# A nanobody on the helical face of an HPt domain

A lone histidine is the landmark of this site, on an HPt domain-containing protein. Domains of this family use a conserved histidine to relay phosphoryl groups. The surrounding helices offered the binder, a 124-residue nanobody, both hydrophobic and charged side chains.

Target sequence: MSTIIDETCLENMQSLLGDQFSDTLEFCLTEFERLENEVKMTINSDLEAATRNAHSLKSNAAQFGAMSLSDVAREIEMALLANEVEKAKAEIDNLSEQVVASKSKLQHWITSSV

Starting nanobody: EVQLVESGGGLVQPGGSLRLSCAASGRTLDYLILGWYRQAPGKGRELVAGIVELFGVAGYADSVKGRFTISRDNAKNTLYLQMNSLRPEDTAVYYCAFKAIDDEGEPVTLEDYWGQGTLVTVSS

Structure prediction before any mutation:
């Protein structure tokens, strides 16, 4: 699965957030890892929490242009809402791959923009 | 689909004010940025003001900070741009556009739904 970053979204976020852009994006990257771990920890035992965590990851990723990560998180959220837990679990490896790849690309953006 | 209709442009003297409106209709999407853009003759399109949905905050390009105010009325599904202390360099066609995720999870820029925009001319 390819990794898709919407750089126009990043440019718009940088324009709107100004001096706060780098710190806000850094926080978002830590949220990617935290929310991925929360999905994994809750998916077998707390369906509501897993759904909320997947939803949050979808929203955080999309806001900063991590569109492929957002899409995988959305697939997990939709499967959980449909009570299709095994379908959601089948996407966990893709989620982990997307978190790593998307963070790497966004971190390069921050380094290049400083 | 989603339709965006801009209005409120016109001819105004330097130092004047205008209020632009953007009425949105059609299906509801998961919005990320609700934005006002402008394009001056011979220039590219630039984002001048936006609401960042995740954080619920308004942001502005440096060139308009302190002079422009973005707001919305969710009941009317309308985005506004209050433009004060207008200058000749603010002359442009103004467009609203929303960045969103569709119901299939694909990123959507509503730039494909640009209307004709609304012309703002600031001249003596």

All structures here were modelled, so every effect on binding is a prediction, not a measurement. Numbering runs sequentially along each chain and follows no antibody scheme. In each round, a script made replacements in the template, meaning the best design so far, and the variant was compared with it.

At the outset, the nanobody's CDR2 lay against target Met13, Leu16, Thr24, Asn60, Gln63 and Phe64. CDR1 contacted Met13, Leu16, Ala62 and Gln63 and formed a salt bridge to Lys58, while CDR3 also reached Ala62.

## CDR3 beside Arg74 and Met67

In round 1, Asp103→Lys in CDR3 greatly improved predicted binding, and the variant became the template. Both the aspartate and the lysine only grazed target Arg74. The contacts did not explain the gain, since a positive charge has no obvious advantage beside an arginine.

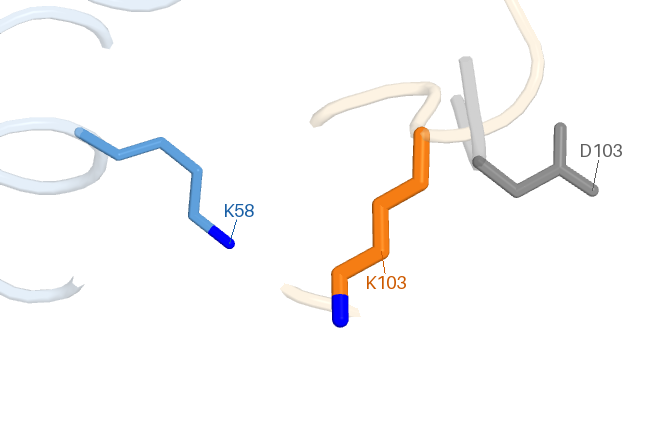
Asp103→Lys near target Lys58, with the old side chain gray, the new one orange and target residues blue, as in all the close-ups. Dashes in these pictures mark polar contacts in a single prediction; some don't hold up in repeat predictions, and the text doesn't count them.

With Leu110→Ile, also in CDR3, predicted binding went down in round 2, and leucine stayed. Both isomers packed against target Cys9 and Met67. Isoleucine branches closer to the backbone, so it may have fitted the same hydrophobic partners less comfortably.

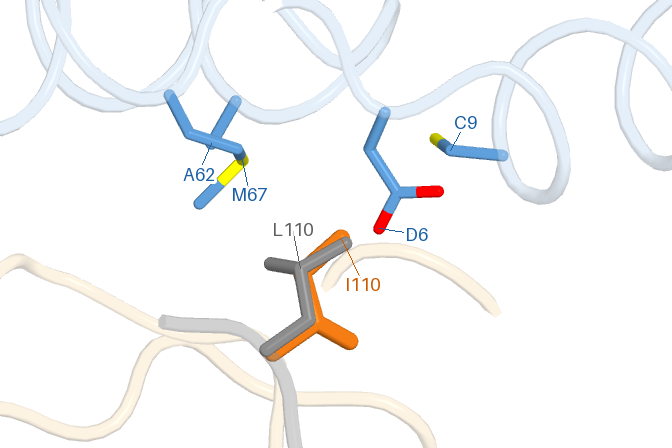
Leu110→Ile with target Asp6, Cys9, Ala62 and Met67.

## The surface around Leu16 and Ala62

Round 3's Gly59→Met variant, in CDR2, was predicted to bind far less tightly than the template. The glycine had just brushed target Leu16, and with methionine the complex could not be modelled reliably. There may be little room for a long side chain here.

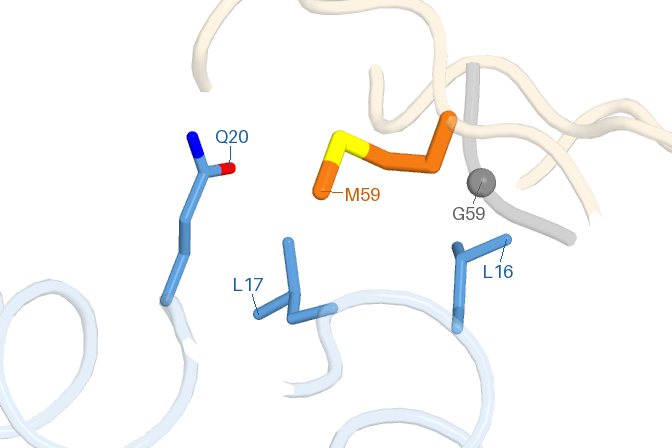
Gly59→Met with target Leu16, Leu17 and Gln20.

Round 4 tried Leu110→Lys: a much worse binder, by prediction. Leucine had rested on target Cys9 and Met67, whereas the lysine variant found no dependable docking position. Burying a charge against those sulfur-containing side chains would probably be costly. Together with the isoleucine result, this suggested that both shape and hydrophobicity mattered.

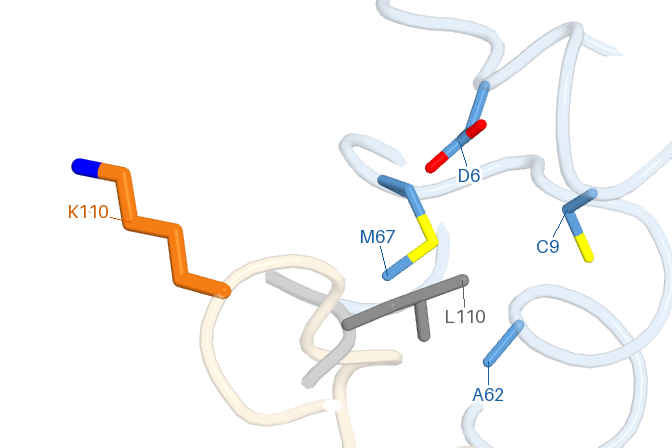
Leu110→Lys laid onto the earlier design's pose, with target Asp6, Cys9, Ala62 and Met67.

For Leu32→Arg in CDR1, round 5 predicted a sharp reduction in binding. Leucine had packed against target Ala62 and Gln63, with a backbone hydrogen bond to the latter. The arginine variant gave no trustworthy complex, perhaps because a long, charged side chain could not settle on so compact a patch.

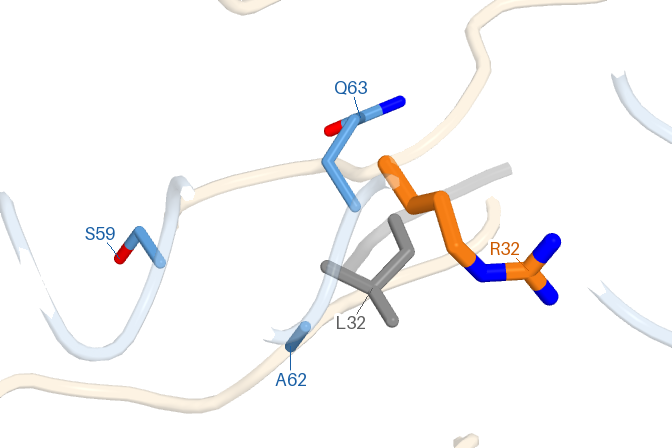
Leu32→Arg with target Ser59, Ala62 and Gln63.

What Ile33→Phe did next door, in round 6, was cut predicted binding severely. Isoleucine had leaned on target Leu16, and with phenylalanine the placement of the nanobody became uncertain. The side chain was still hydrophobic, which pointed to the ring's size or shape as the difficulty.

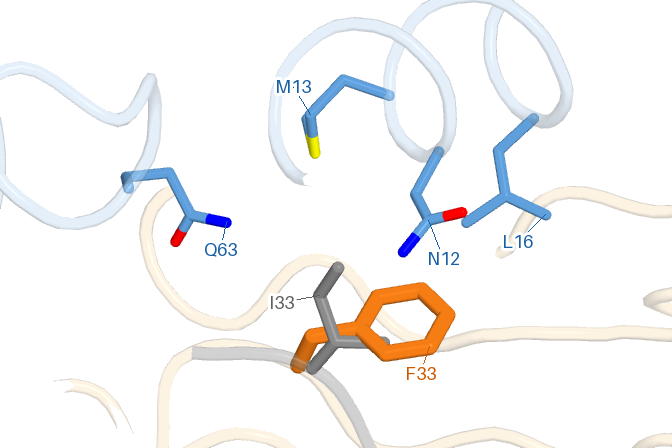
Ile33→Phe with target Asn12, Met13, Leu16 and Gln63.

When round 7 made Leu32→Phe, modelled binding fell steeply. No reliable arrangement replaced leucine's contacts with target Ala62 and Gln63. Arginine and phenylalanine differ in chemistry but are both larger than leucine, so limited space was a plausible common cause.

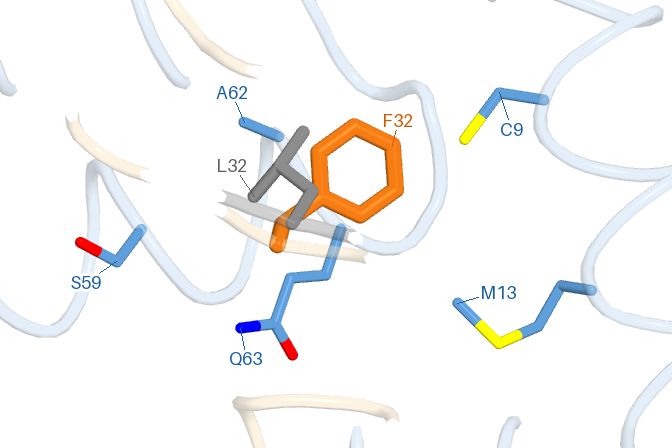
Leu32→Phe with target Cys9, Met13, Ser59, Ala62 and Gln63.

## CDR2 between Leu17 and Asn60

The Phe55→Tyr variant of round 8 was predicted to bind more tightly, and it became the template. Phenylalanine had packed against target Thr24 and Phe64. Tyrosine kept those partners, reached Phe27 and hydrogen-bonded to Asn60, so its hydroxyl plausibly added a polar anchor without sacrificing the ring.

The surrounding interface shifted too. Binder Val52 and Val57 gained packing on target Leu17, and binder Leu54 on Ser59. Meanwhile, binder Leu32 lost its backbone bond to Gln63, Ile33 left Leu16, and framework Leu47 left Asn12.

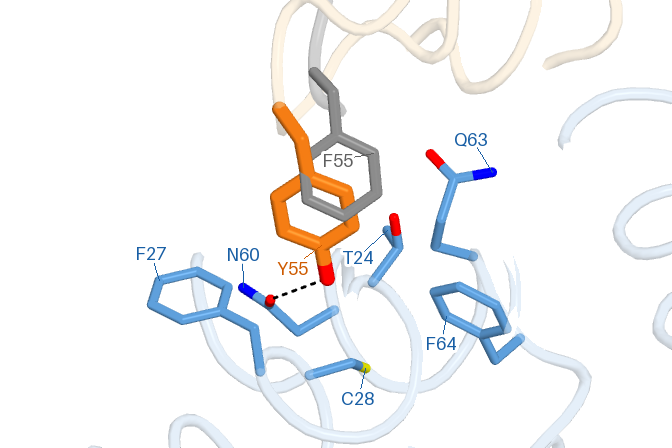
Phe55→Tyr with target Thr24, Phe27, Cys28, Asn60, Gln63 and Phe64.

Round 9 brought Ala58→Thr: essentially no change in predicted binding, so alanine remained. Both residues hydrogen-bonded to target Gln20 through the backbone, a contact that presumably depended little on the side chain.

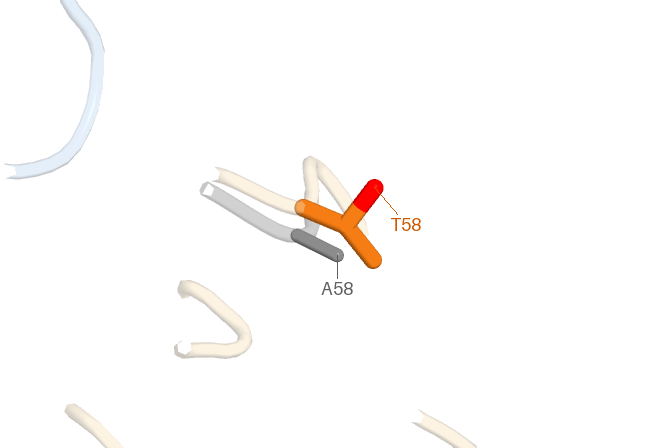
Ala58→Thr, with no target residue close enough to be drawn.

The prediction for Val57→Tyr in round 10 was much weaker binding. Tyrosine kept valine's contact with target Leu17 and added Gln20, while binder Ile33 and Leu110 regained Leu16 and Cys9, respectively. However, binder Tyr55 lost its hydrogen bond to Asn60, Val52 left Leu17, and Leu54 left Ser59. The bulky ring seemed to buy its extra contact by displacing the rest of CDR2.

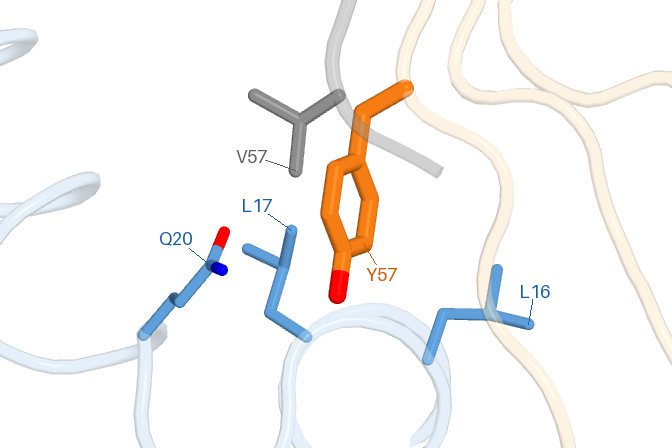
Val57→Tyr with target Leu16, Leu17 and Gln20.

Round 11 combined Leu54→Asn, Tyr55→Met and Gly59→Leu in CDR2 with Glu106→Trp in CDR3, and together they greatly reduced predicted binding. No credible complex emerged. In the template, Leu54 had packed on target Ser59, Asn60 and Gln63, Tyr55 had held the aromatic patch, Gly59 had skimmed Leu16, and Glu106 had formed a salt bridge with Arg74. With all of these disturbed at once, no single replacement could be blamed.

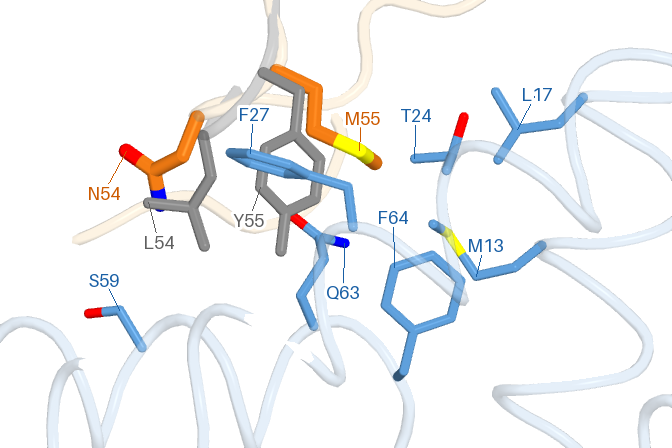
Tyr55→Met and Leu54→Asn laid onto the earlier design's pose, with target Met13, Leu17, Thr24, Phe27, Ser59, Gln63 and Phe64.

With Leu54→Glu in round 12, predicted binding dropped. Glutamate still packed against target Ser59, but exchanged leucine's packing on Asn60 and Gln63 for a hydrogen bond to Asn60. Binder Leu32 also recovered its backbone bond to Gln63. These bonds apparently did not repay the lost packing and the cost of stripping water from a carboxylate.

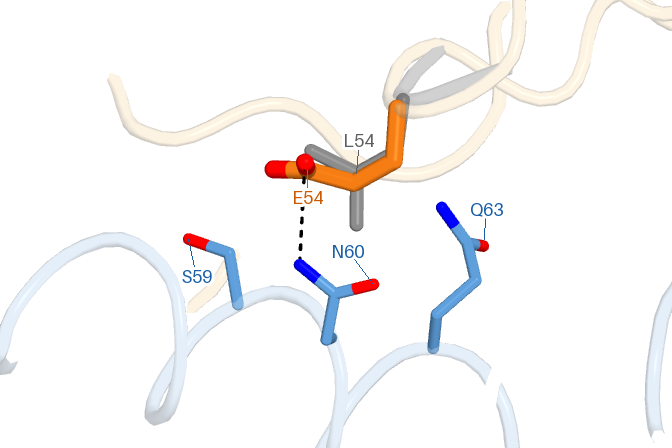
Leu54→Glu with target Ser59, Asn60 and Gln63.

## The hydrophobic contacts around Met13

Round 13's variant carried Ile33→Val, Gly50→Ala, Tyr55→Trp and Ile101→Leu, and was predicted to bind far more weakly. It could not be docked with confidence. Previously, Ile33 had packed on target Met13, Gly50 had grazed Leu16, Tyr55 had bonded to Asn60 beside the aromatics, and Ile101 had lain against Lys58 and Ala62. Each replacement was chemically conservative, but their changes of shape may have added up, and the individual effects could not be separated.

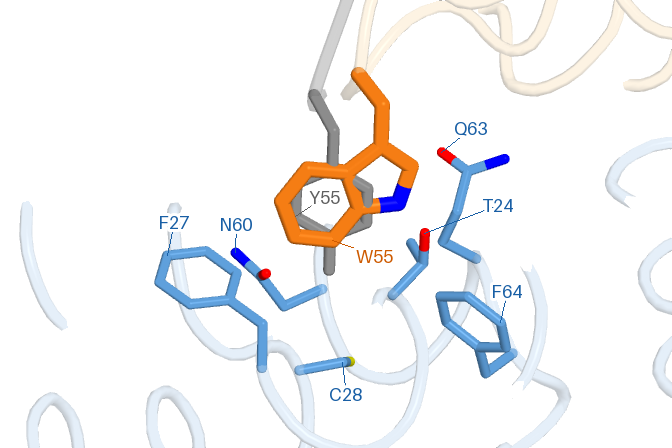
Tyr55→Trp with target Thr24, Phe27, Cys28, Asn60, Gln63 and Phe64.

Round 14 tested Ile33→Lys: a far poorer binder in the model. Isoleucine's packing on target Met13 gave way to a glancing contact with Asn12. Binder Leu54 also left Ser59, although Leu32 regained its backbone bond to Gln63. Taken with the phenylalanine result, this suggested that the position needed a compact hydrophobic side chain.

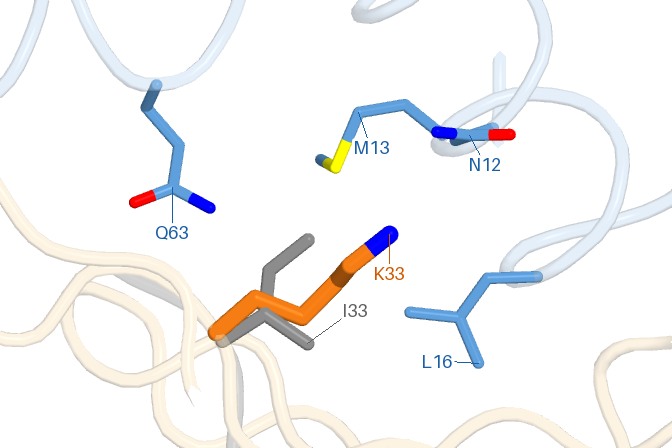
Ile33→Lys with target Asn12, Met13, Leu16 and Gln63.

## CDR3 and the charged patch

For Glu106→Gln, round 15 predicted a large loss of binding. Glutamate had packed against target Arg74 and formed a salt bridge with it, whereas glutamine only brushed Arg74 and Glu75. The two are nearly the same size, which implicated the missing charge. The effect also reached CDR2, where Val52 left target Leu17, Leu54 left Ser59, and Tyr55 lost its bond to Asn60. Backbone bonds from binder Leu32 and Leu54 to Gln63 appeared but evidently did not compensate.

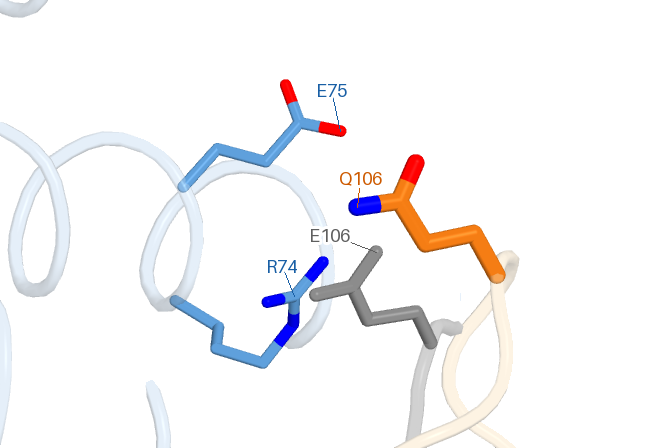
Glu106→Gln with target Arg74 and Glu75.

In round 16, Ala58→Met, Lys103→Asp, Gly105→Thr and Glu106→Asp together improved predicted binding, and all were carried into the new template. Met58 kept the backbone bond to target Gln20, and Thr105, like the glycine, only grazed Arg74. Lys103 had held no stable contact, but the restored aspartate formed a salt bridge with target Lys58 and packed on Arg74. Asp106 kept the salt bridge to Arg74, though not glutamate's packing.

There were likely costs. Binder Asp103 lay near the like charge of target Glu77, and Asp106 near Asp71 and Glu75. Binder Ile101 also lost its packing on Lys58, and Val108 on Met67. The new salt bridge may have outweighed these, but no replacement could be credited alone. Since removing Asp103 had been favorable in round 1, its value seemed to depend on its surroundings.

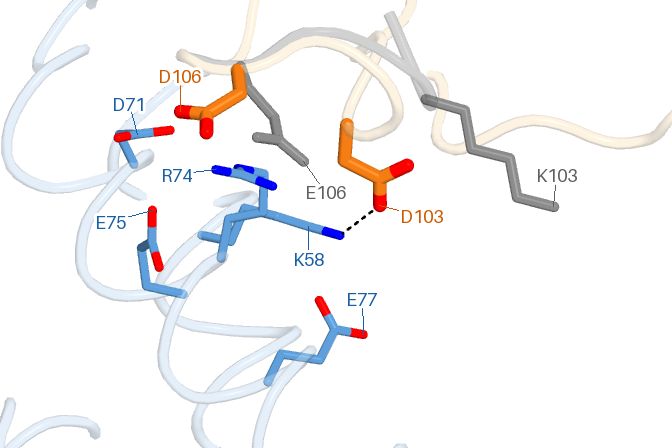
Glu106→Asp and Lys103→Asp with target Lys58, Asp71, Arg74, Glu75 and Glu77.

When round 17 made Thr105→Ser, predicted binding stayed put, and threonine was retained. Either residue made only marginal contact with target Arg74, so the methyl group probably contributed little.

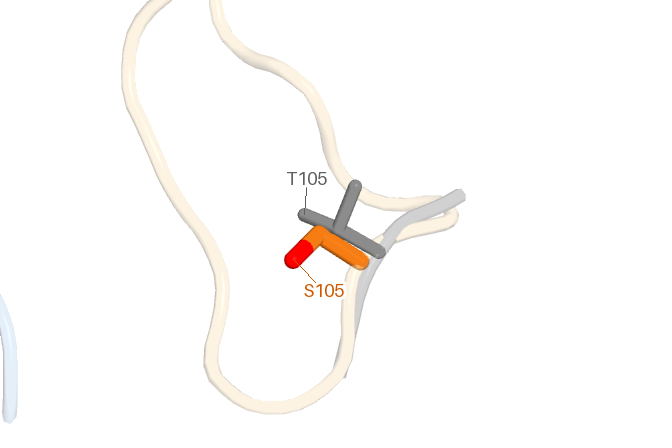
Thr105→Ser, with no target residue close enough to be drawn.

The Glu111→Lys variant of round 18 was predicted to bind about as tightly as the template, which was kept. Neither side chain held a lasting contact with the target, which probably explains why even a charge reversal was tolerated.

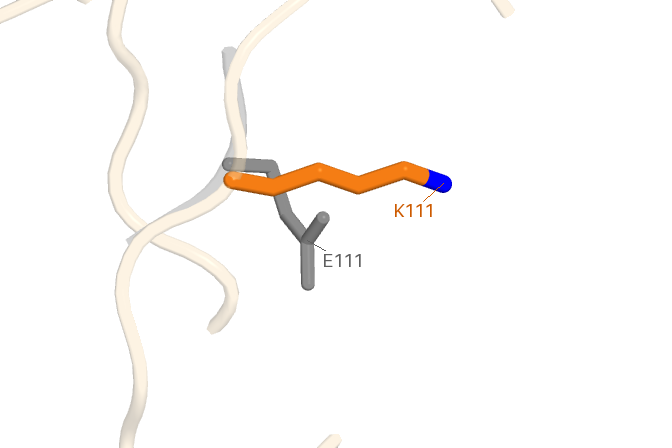
Glu111→Lys, with no target residue close enough to be drawn.

## The aromatic patch at Phe27

Round 19 tried Tyr55→Pro: a worse binder, by prediction, and tyrosine stayed. Proline still touched target Phe27 but gave up the packing on Thr24 and the hydrogen bond to Asn60. Binder Asp30 also lost its salt bridge to Lys58. New backbone bonds from binder Glu53 and Leu54 to Gln63 apparently could not replace the tyrosine's reach and hydroxyl.

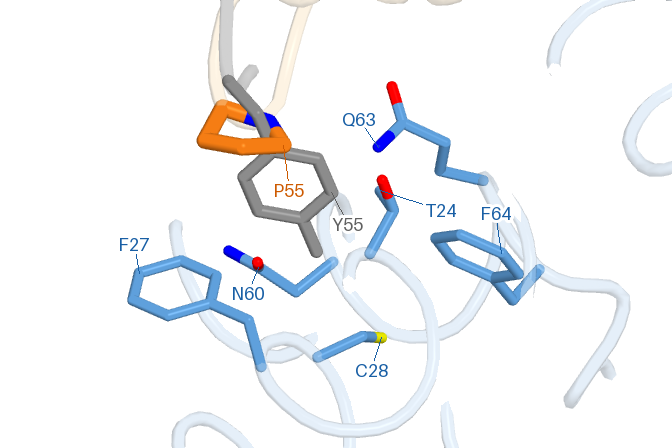
Tyr55→Pro with target Thr24, Phe27, Cys28, Asn60, Gln63 and Phe64.

## What this target wants

The best design was the template from round 16, with a confidently modelled interface and far better predicted binding than the start. It differed from the starting nanobody by Phe55→Tyr, Ala58→Met, Gly105→Thr and Glu106→Asp, with position 103 back at aspartate.

Best design: EVQLVESGGGLVQPGGSLRLSCAASGRTLDYLILGWYRQAPGKGRELVAGIVELYGVMGYADSVKGRFTISRDNAKNTLYLQMNSLRPEDTAVYYCAFKAIDDETDPVTLEDYWGQGTLVTVSS

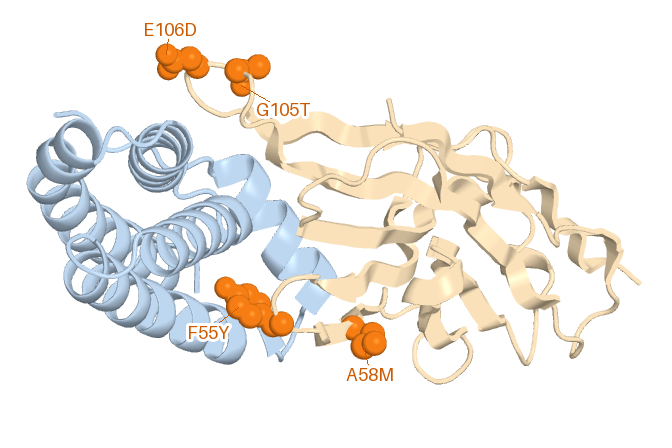
The whole final complex, with the target pale blue, the binder pale orange and side chains that differ from the start as orange spheres.

The predictions favored tyrosine at binder position 55, packing on target Thr24 and Phe27 and hydrogen-bonding to Asn60. Around it they favored modest aliphatic side chains: Leu32 on target Ala62 and Gln63, Ile33 on Met13, Leu54 on Ser59 and Asn60, Val57 on Leu17, and Leu110 on Met67.

At the charged patch, they favored an acid at binder position 106 facing target Arg74. Binder Asp30 and Asp103 paired with target Lys58, although the first was never varied and the second depended on context. Positions 58, 105 and 111 tolerated the alternatives tried.

The changes to avoid, on these predictions, were aromatic bulk at binder positions 32, 33 and 57, charge at 32, 33, 54 and 110, isoleucine at 110, proline at 55, a long side chain in place of Gly59, and loss of the negative charge at 106.